# An antibody Fv against protein adenylyltransferase, swap by swap

An exposed isoleucine on a helix of the target, a protein adenylyltransferase, lay where the heavy and light chains of our starting antibody met. Around it spread a hydrophobic patch with a charged rim.

The target sequence: MITLQEIINTIRKLKDEIKKKYKVTSIGVFGSYIRAEQKEDSDIDILVDFADGADLIDLIELENFLIERLNFKVDVVPKRALREEFKDAILREVAYI

The starting Fv: VH: QVQLQESGPGLVKPSETLSLTCTVSGFPISRNIWHWVRQAPGKGLEWLGVIVLDQKTYYNTPFTSRLTISVDTSKNQFSLKLSSVTAADTAVYYCARSGISYLDHWGQGTLVTVSS VL: EIVLTQSPDFQSVTPKEKVTITCRASQSVRTLLHWYQQKPDQSPKLLIKHGRFLESGIPSRFSGSGSGTDFTLTINSLEAEDAATYYCQQFRNFLFTFGQGTKLEIK

Every structure and outcome here came from a model's prediction of the interface, and none from an experiment. Numbering runs sequentially along each chain. Antibody residues are marked heavy or light, and all others are the target's. Each candidate was compared with the working design, the best up to that point.

## 1. Heavy Leu53 to Ile

We began in CDR-H2, where heavy Leu53 rested against target Arg80. The swap to isoleucine was computed to be unfavorable and was dropped. The model could not place this candidate confidently, so there were no contacts to inspect. Branching nearer the backbone may have suited the loop poorly as it then stood.

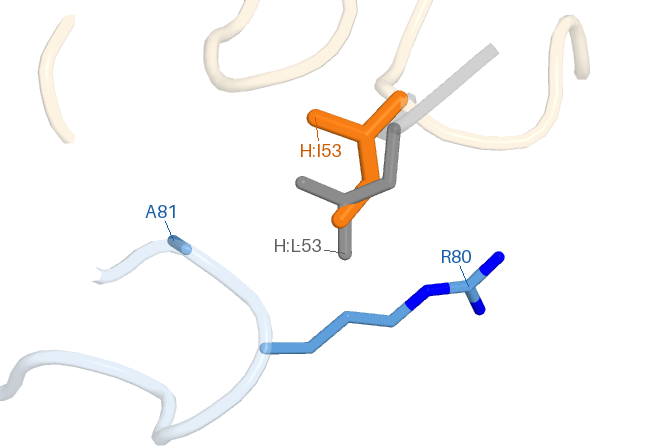
Heavy Leu53 to Ile, with the old side chain gray, the new one orange, and target Arg80 and Ala81 blue. Dashes in these pictures mark polar contacts in a single prediction; the text counts only contacts that most of the models share.

## 2. Light Arg30 to Phe

In CDR-L1, light Arg30 formed salt bridges with target Glu61 and Glu68 and leaned on Asn64. Phenylalanine was computed to be unfavorable, so arginine stayed. No reliable pose emerged, but the interface at this stage may have depended on that charge pairing.

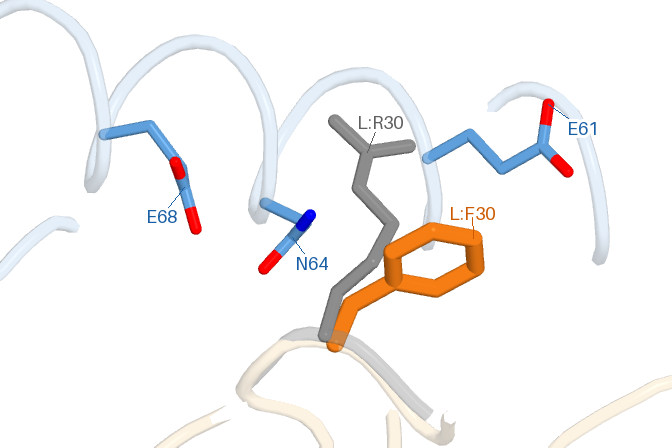
Light Arg30 to Phe, with target Glu61, Asn64 and Glu68.

## 3. Light Phe94 to Ala

The ring of light Phe94, in CDR-L3, lay against target Asp55 and Ile57. Cutting it back to alanine was computed to be favorable, and this candidate became the working design. Alanine still reached Ile57 but left Asp55, perhaps relieving an acidic group of a bulky, greasy neighbor.

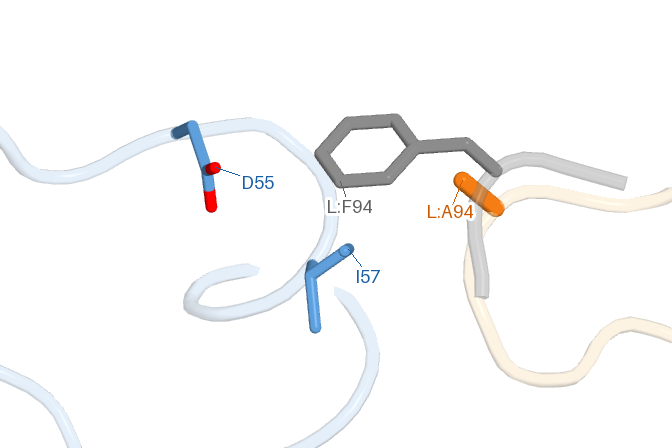
Light Phe94 to Ala, with target Asp55 and Ile57.

## 4. Light Arg52 to Gln

From CDR-L2, light Arg52 made a hydrogen bond to target Asn71. Glutamine was computed to be strongly unfavorable and was set aside. The model gave no dependable pose. Glutamine can also donate hydrogen bonds, so arginine's reach or charge may have been what mattered.

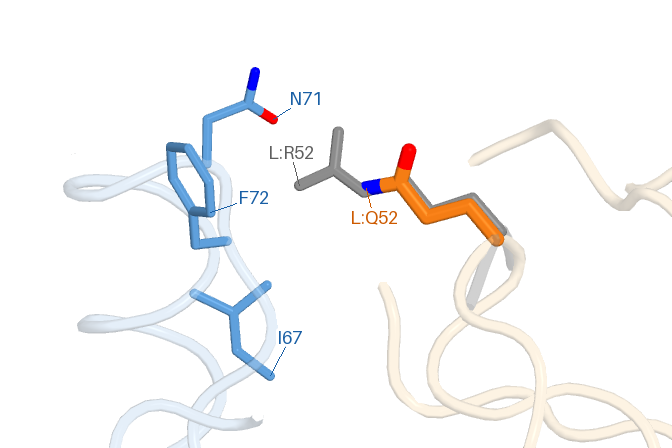
Light Arg52 to Gln, with target Ile67, Asn71 and Phe72.

## 5. Heavy Val52 to Asp

Back in CDR-H2, heavy Val52 made a hydrophobic contact with target Leu56. Aspartate was computed to be strongly favorable and was carried forward.

The new side chain still touched Leu56, but the surrounding loop engaged more fully. Heavy Val50 met Leu56, heavy Leu53 reached Pro78, and heavy Lys56 formed a salt bridge with target Asp55. Aspartate is no natural partner for leucine, so the benefit probably came through these neighbors.

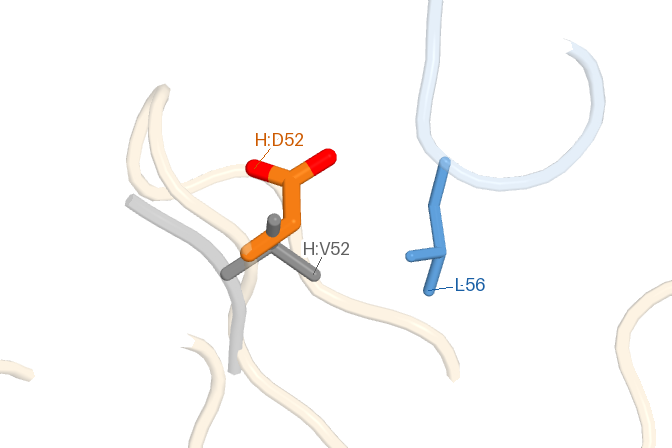
Heavy Val52 to Asp, with target Leu56.

## 6. Light Phe91 to Ser

Light Phe91, in CDR-L3, pressed on target Ile60, the isoleucine we opened with. Computed to be favorable, serine joined the working design.

It only grazed Ile60. Meanwhile heavy Tyr58 gained contact with Ile57, light Ala94 shifted from Ile57 to Leu56, and light Arg92 lost a salt bridge to Glu61. Removing the ring may have let both chains settle more comfortably on the helix.

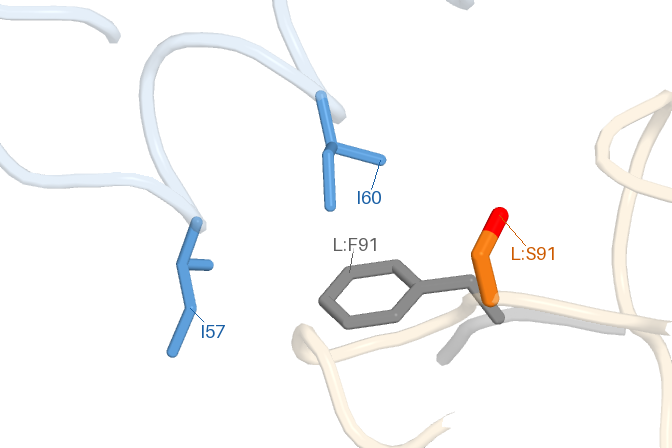
Light Phe91 to Ser, with target Ile57 and Ile60.

## 7. Light Arg30 to Lys

Light Arg30 still paired with target Glu61 and Glu68 and touched Asn64. With lysine, the computed effect was neutral, and the working design stood. Lysine held Glu61 and Asn64 but let go of Glu68, suggesting that this bridge was dispensable.

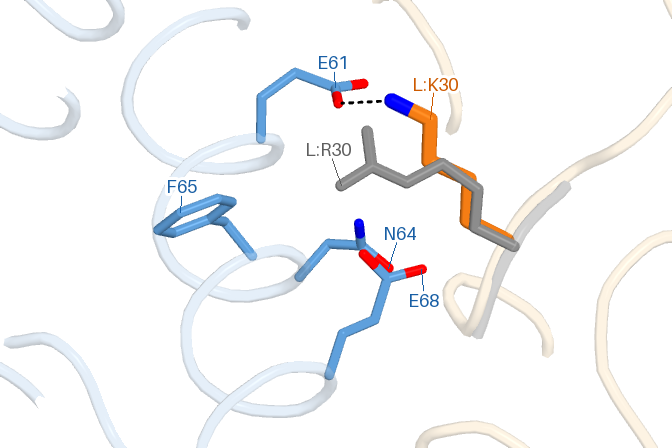
Light Arg30 to Lys, with target Glu61, Asn64, Phe65 and Glu68.

## 8. Heavy Tyr58 to Phe

Heavy Tyr58, in CDR-H2, covered target Leu56 and Ile57. Removing its hydroxyl was computed to make little difference, so tyrosine remained. Phenylalanine kept those contacts and, along with heavy Lys56, packed against Asp55. Heavy Ile33 also reached Leu56, whose backbone gained a hydrogen bond with heavy Asp52. The ring, rather than the hydroxyl, seemed to be the useful part.

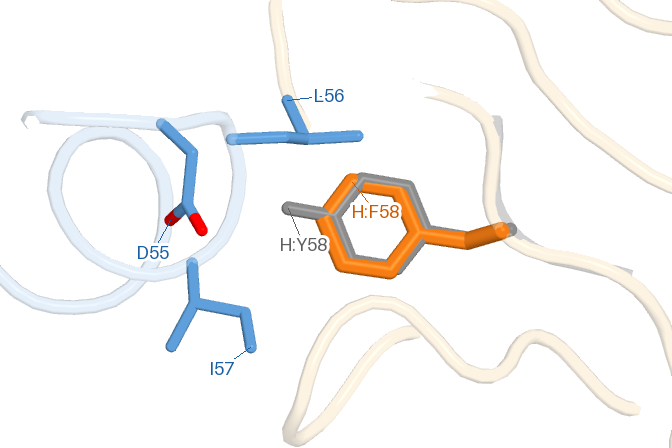
Heavy Tyr58 to Phe, with target Asp55, Leu56 and Ile57.

## 9. Light Arg30 to Tyr

This candidate put tyrosine in place of light Arg30, the partner of target Glu61, Asn64 and Glu68. It was computed to be neutral and was not kept.

Tyrosine touched Asn64 and made no salt bridges, while light Thr31 picked up Glu68 and heavy Pro28 met Arg83. Why had phenylalanine fared worse? The hydroxyl may have helped, or the intervening swaps may have made the bridges less important. These candidates could not separate the explanations.

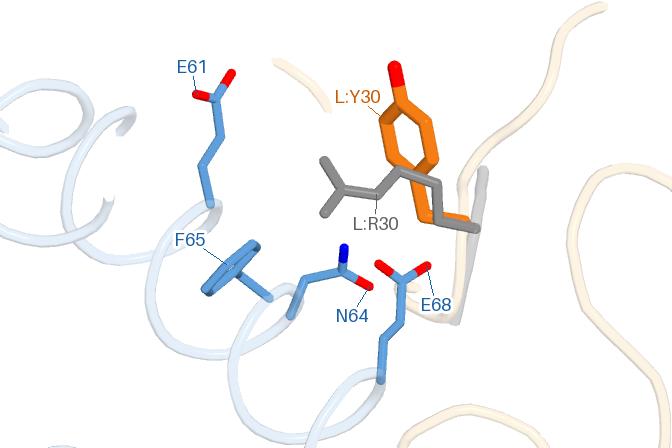
Light Arg30 to Tyr, with target Glu61, Asn64, Phe65 and Glu68.

## 10. Heavy Gly26 to Gln

In CDR-H1, heavy Gly26 only brushed target Arg83. Glutamine came out even in the computation, and glycine stayed. A backbone hydrogen bond to Arg83 appeared, but at the rim, where water competes, it was probably worth little.

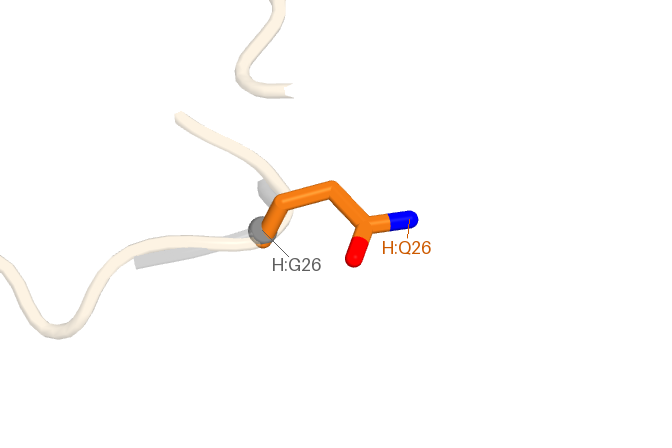
Heavy Gly26 to Gln, with no target residue near enough to be drawn.

## 11. Heavy Asp54 to Trp

Heavy Asp54, in CDR-H2, formed a salt bridge with target Arg80. The swap to tryptophan was computed to be neutral and went no further.

The large ring spread over target Phe50, Ala54, Asp55, Leu59 and Arg80. Heavy Ile33 met Leu56 and heavy Asp52 bonded to its backbone, while heavy Arg31 lost its hydrogen bond to the Arg80 backbone. The gains may simply have offset the lost polar contacts.

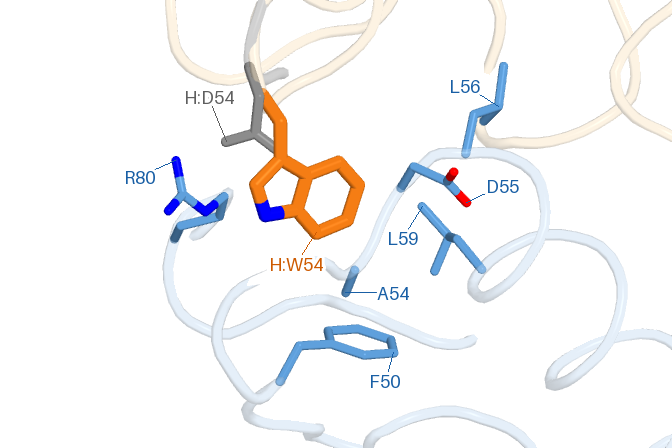
Heavy Asp54 to Trp, with target Phe50, Ala54, Asp55, Leu56, Leu59 and Arg80.

## 12. Heavy Ile100 to Thr

From CDR-H3, heavy Ile100 nestled among target Leu59, Ile60, Glu63 and Val76. Threonine was computed to be about equivalent, leaving isoleucine in place. It kept Leu59 and Glu63, lost Ile60 and Val76, and added a hydrogen bond to Glu63 that plausibly made up for the missing packing.

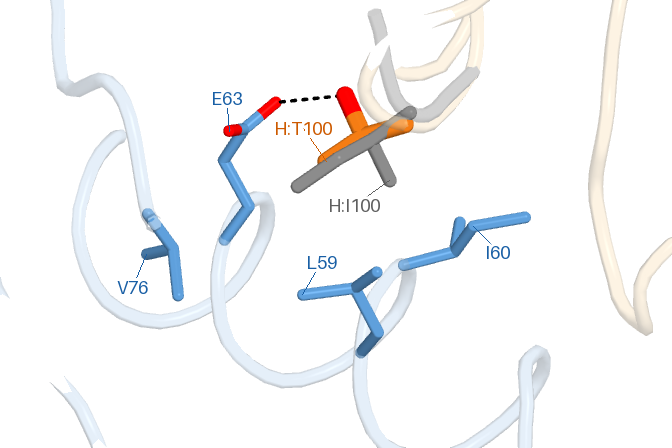
Heavy Ile100 to Thr, with target Leu59, Ile60, Glu63 and Val76.

## 13. Heavy Leu53 to Ile

The first swap returned, with heavy Leu53 now lying against target Pro78, Arg80 and Ala81. This time it was computed to be neutral, and leucine was retained. Isoleucine kept Pro78 and Arg80 but not Ala81, and heavy Arg31 lost its bond to the Arg80 backbone. The swaps adopted in between had apparently made this position more forgiving.

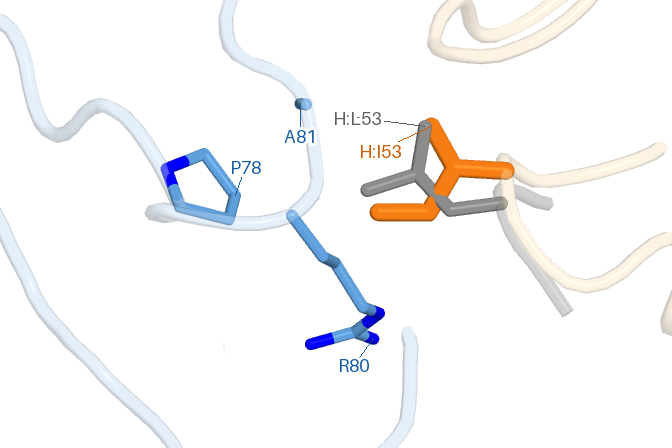
Heavy Leu53 to Ile, with target Pro78, Arg80 and Ala81.

## 14. Heavy Tyr102 to Asn

Heavy Tyr102, in CDR-H3, skimmed target Lys73 and Asp75. Asparagine brought no appreciable computed change and was not adopted. It made no lasting contact with the target. Elsewhere, heavy Pro28 met Arg83, heavy Asp52 left Leu56, and heavy Tyr58 traded its Ile57 contact for a hydrogen bond to the Leu56 backbone. The original ring had probably contributed little.

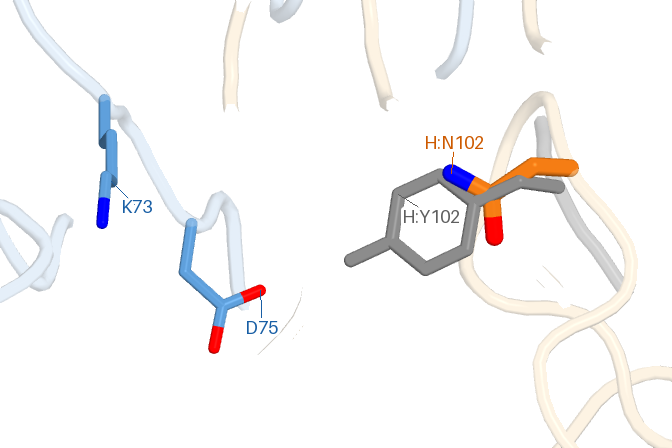
Heavy Tyr102 to Asn, with target Lys73 and Asp75.

## 15. Light Thr31 to Leu

In CDR-L1, light Thr31 held target Asn64 through both backbone and side-chain hydrogen bonds. Leucine was computed to be neutral, so threonine stayed. The backbone bond survived, and new packing against Ile67 and Glu68 seemed to compensate for the lost hydroxyl.

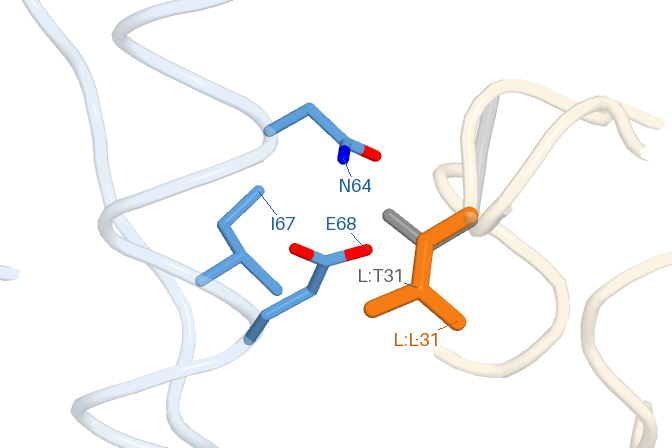
Light Thr31 to Leu, with target Asn64, Ile67 and Glu68.

## What the predictions favored

The best design overall carried light Phe94 to Ala, heavy Val52 to Asp and light Phe91 to Ser. It was computed to be far more favorable than the start, with a confidently predicted interface.

Its sequence: VH: QVQLQESGPGLVKPSETLSLTCTVSGFPISRNIWHWVRQAPGKGLEWLGVIDLDQKTYYNTPFTSRLTISVDTSKNQFSLKLSSVTAADTAVYYCARSGISYLDHWGQGTLVTVSS VL: EIVLTQSPDFQSVTPKEKVTITCRASQSVRTLLHWYQQKPDQSPKLLIKHGRFLESGIPSRFSGSGSGTDFTLTINSLEAEDAATYYCQQSRNALFTFGQGTKLEIK

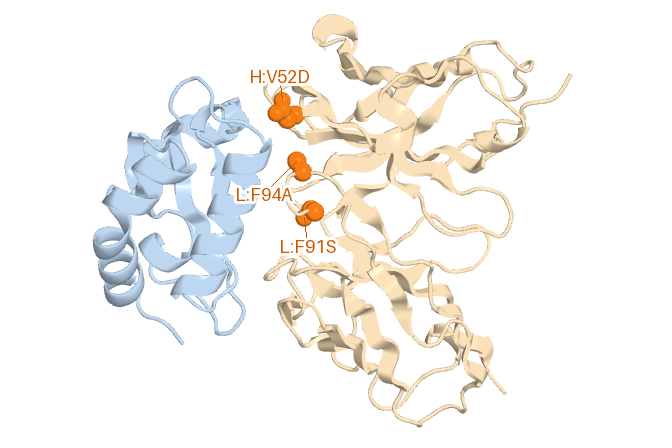
The whole final complex, with the target pale blue, the binder pale orange, and side chains that differ from the start as orange spheres.

So what did this target want? Over its hydrophobic Leu56, Ile57, Leu59 and Ile60, the predictions favored packing from heavy Val50, heavy Ile100, light Leu32 and an aromatic ring at heavy 58, with threonine also tolerated at heavy 100. They preferred small side chains at light 91 and 94. The largest gain came with aspartate at heavy 52, accompanied by a salt bridge from heavy Lys56 to target Asp55.

Further along the helix, light Arg52 bonded to Asn71, light Thr31 to Asn64 and light His50 to Glu63, while light Phe53 covered Ile67. On the other flank, heavy Leu53 lay on Arg80 and heavy Arg31 paired with Glu84. Several of these positions were never varied, so their support came from modelled contacts alone.

The predictions argued against phenylalanine at light 91 and 94 and, strongly, against glutamine at light 52. Phenylalanine at light 30 and isoleucine at heavy 53 were unfavorable in the starting design, although the later design tolerated lysine or tyrosine at light 30 and that same isoleucine at heavy 53. Extra contacts alone were no guarantee of a gain: the predictions appeared to favor side chains that let neighboring residues settle onto the target.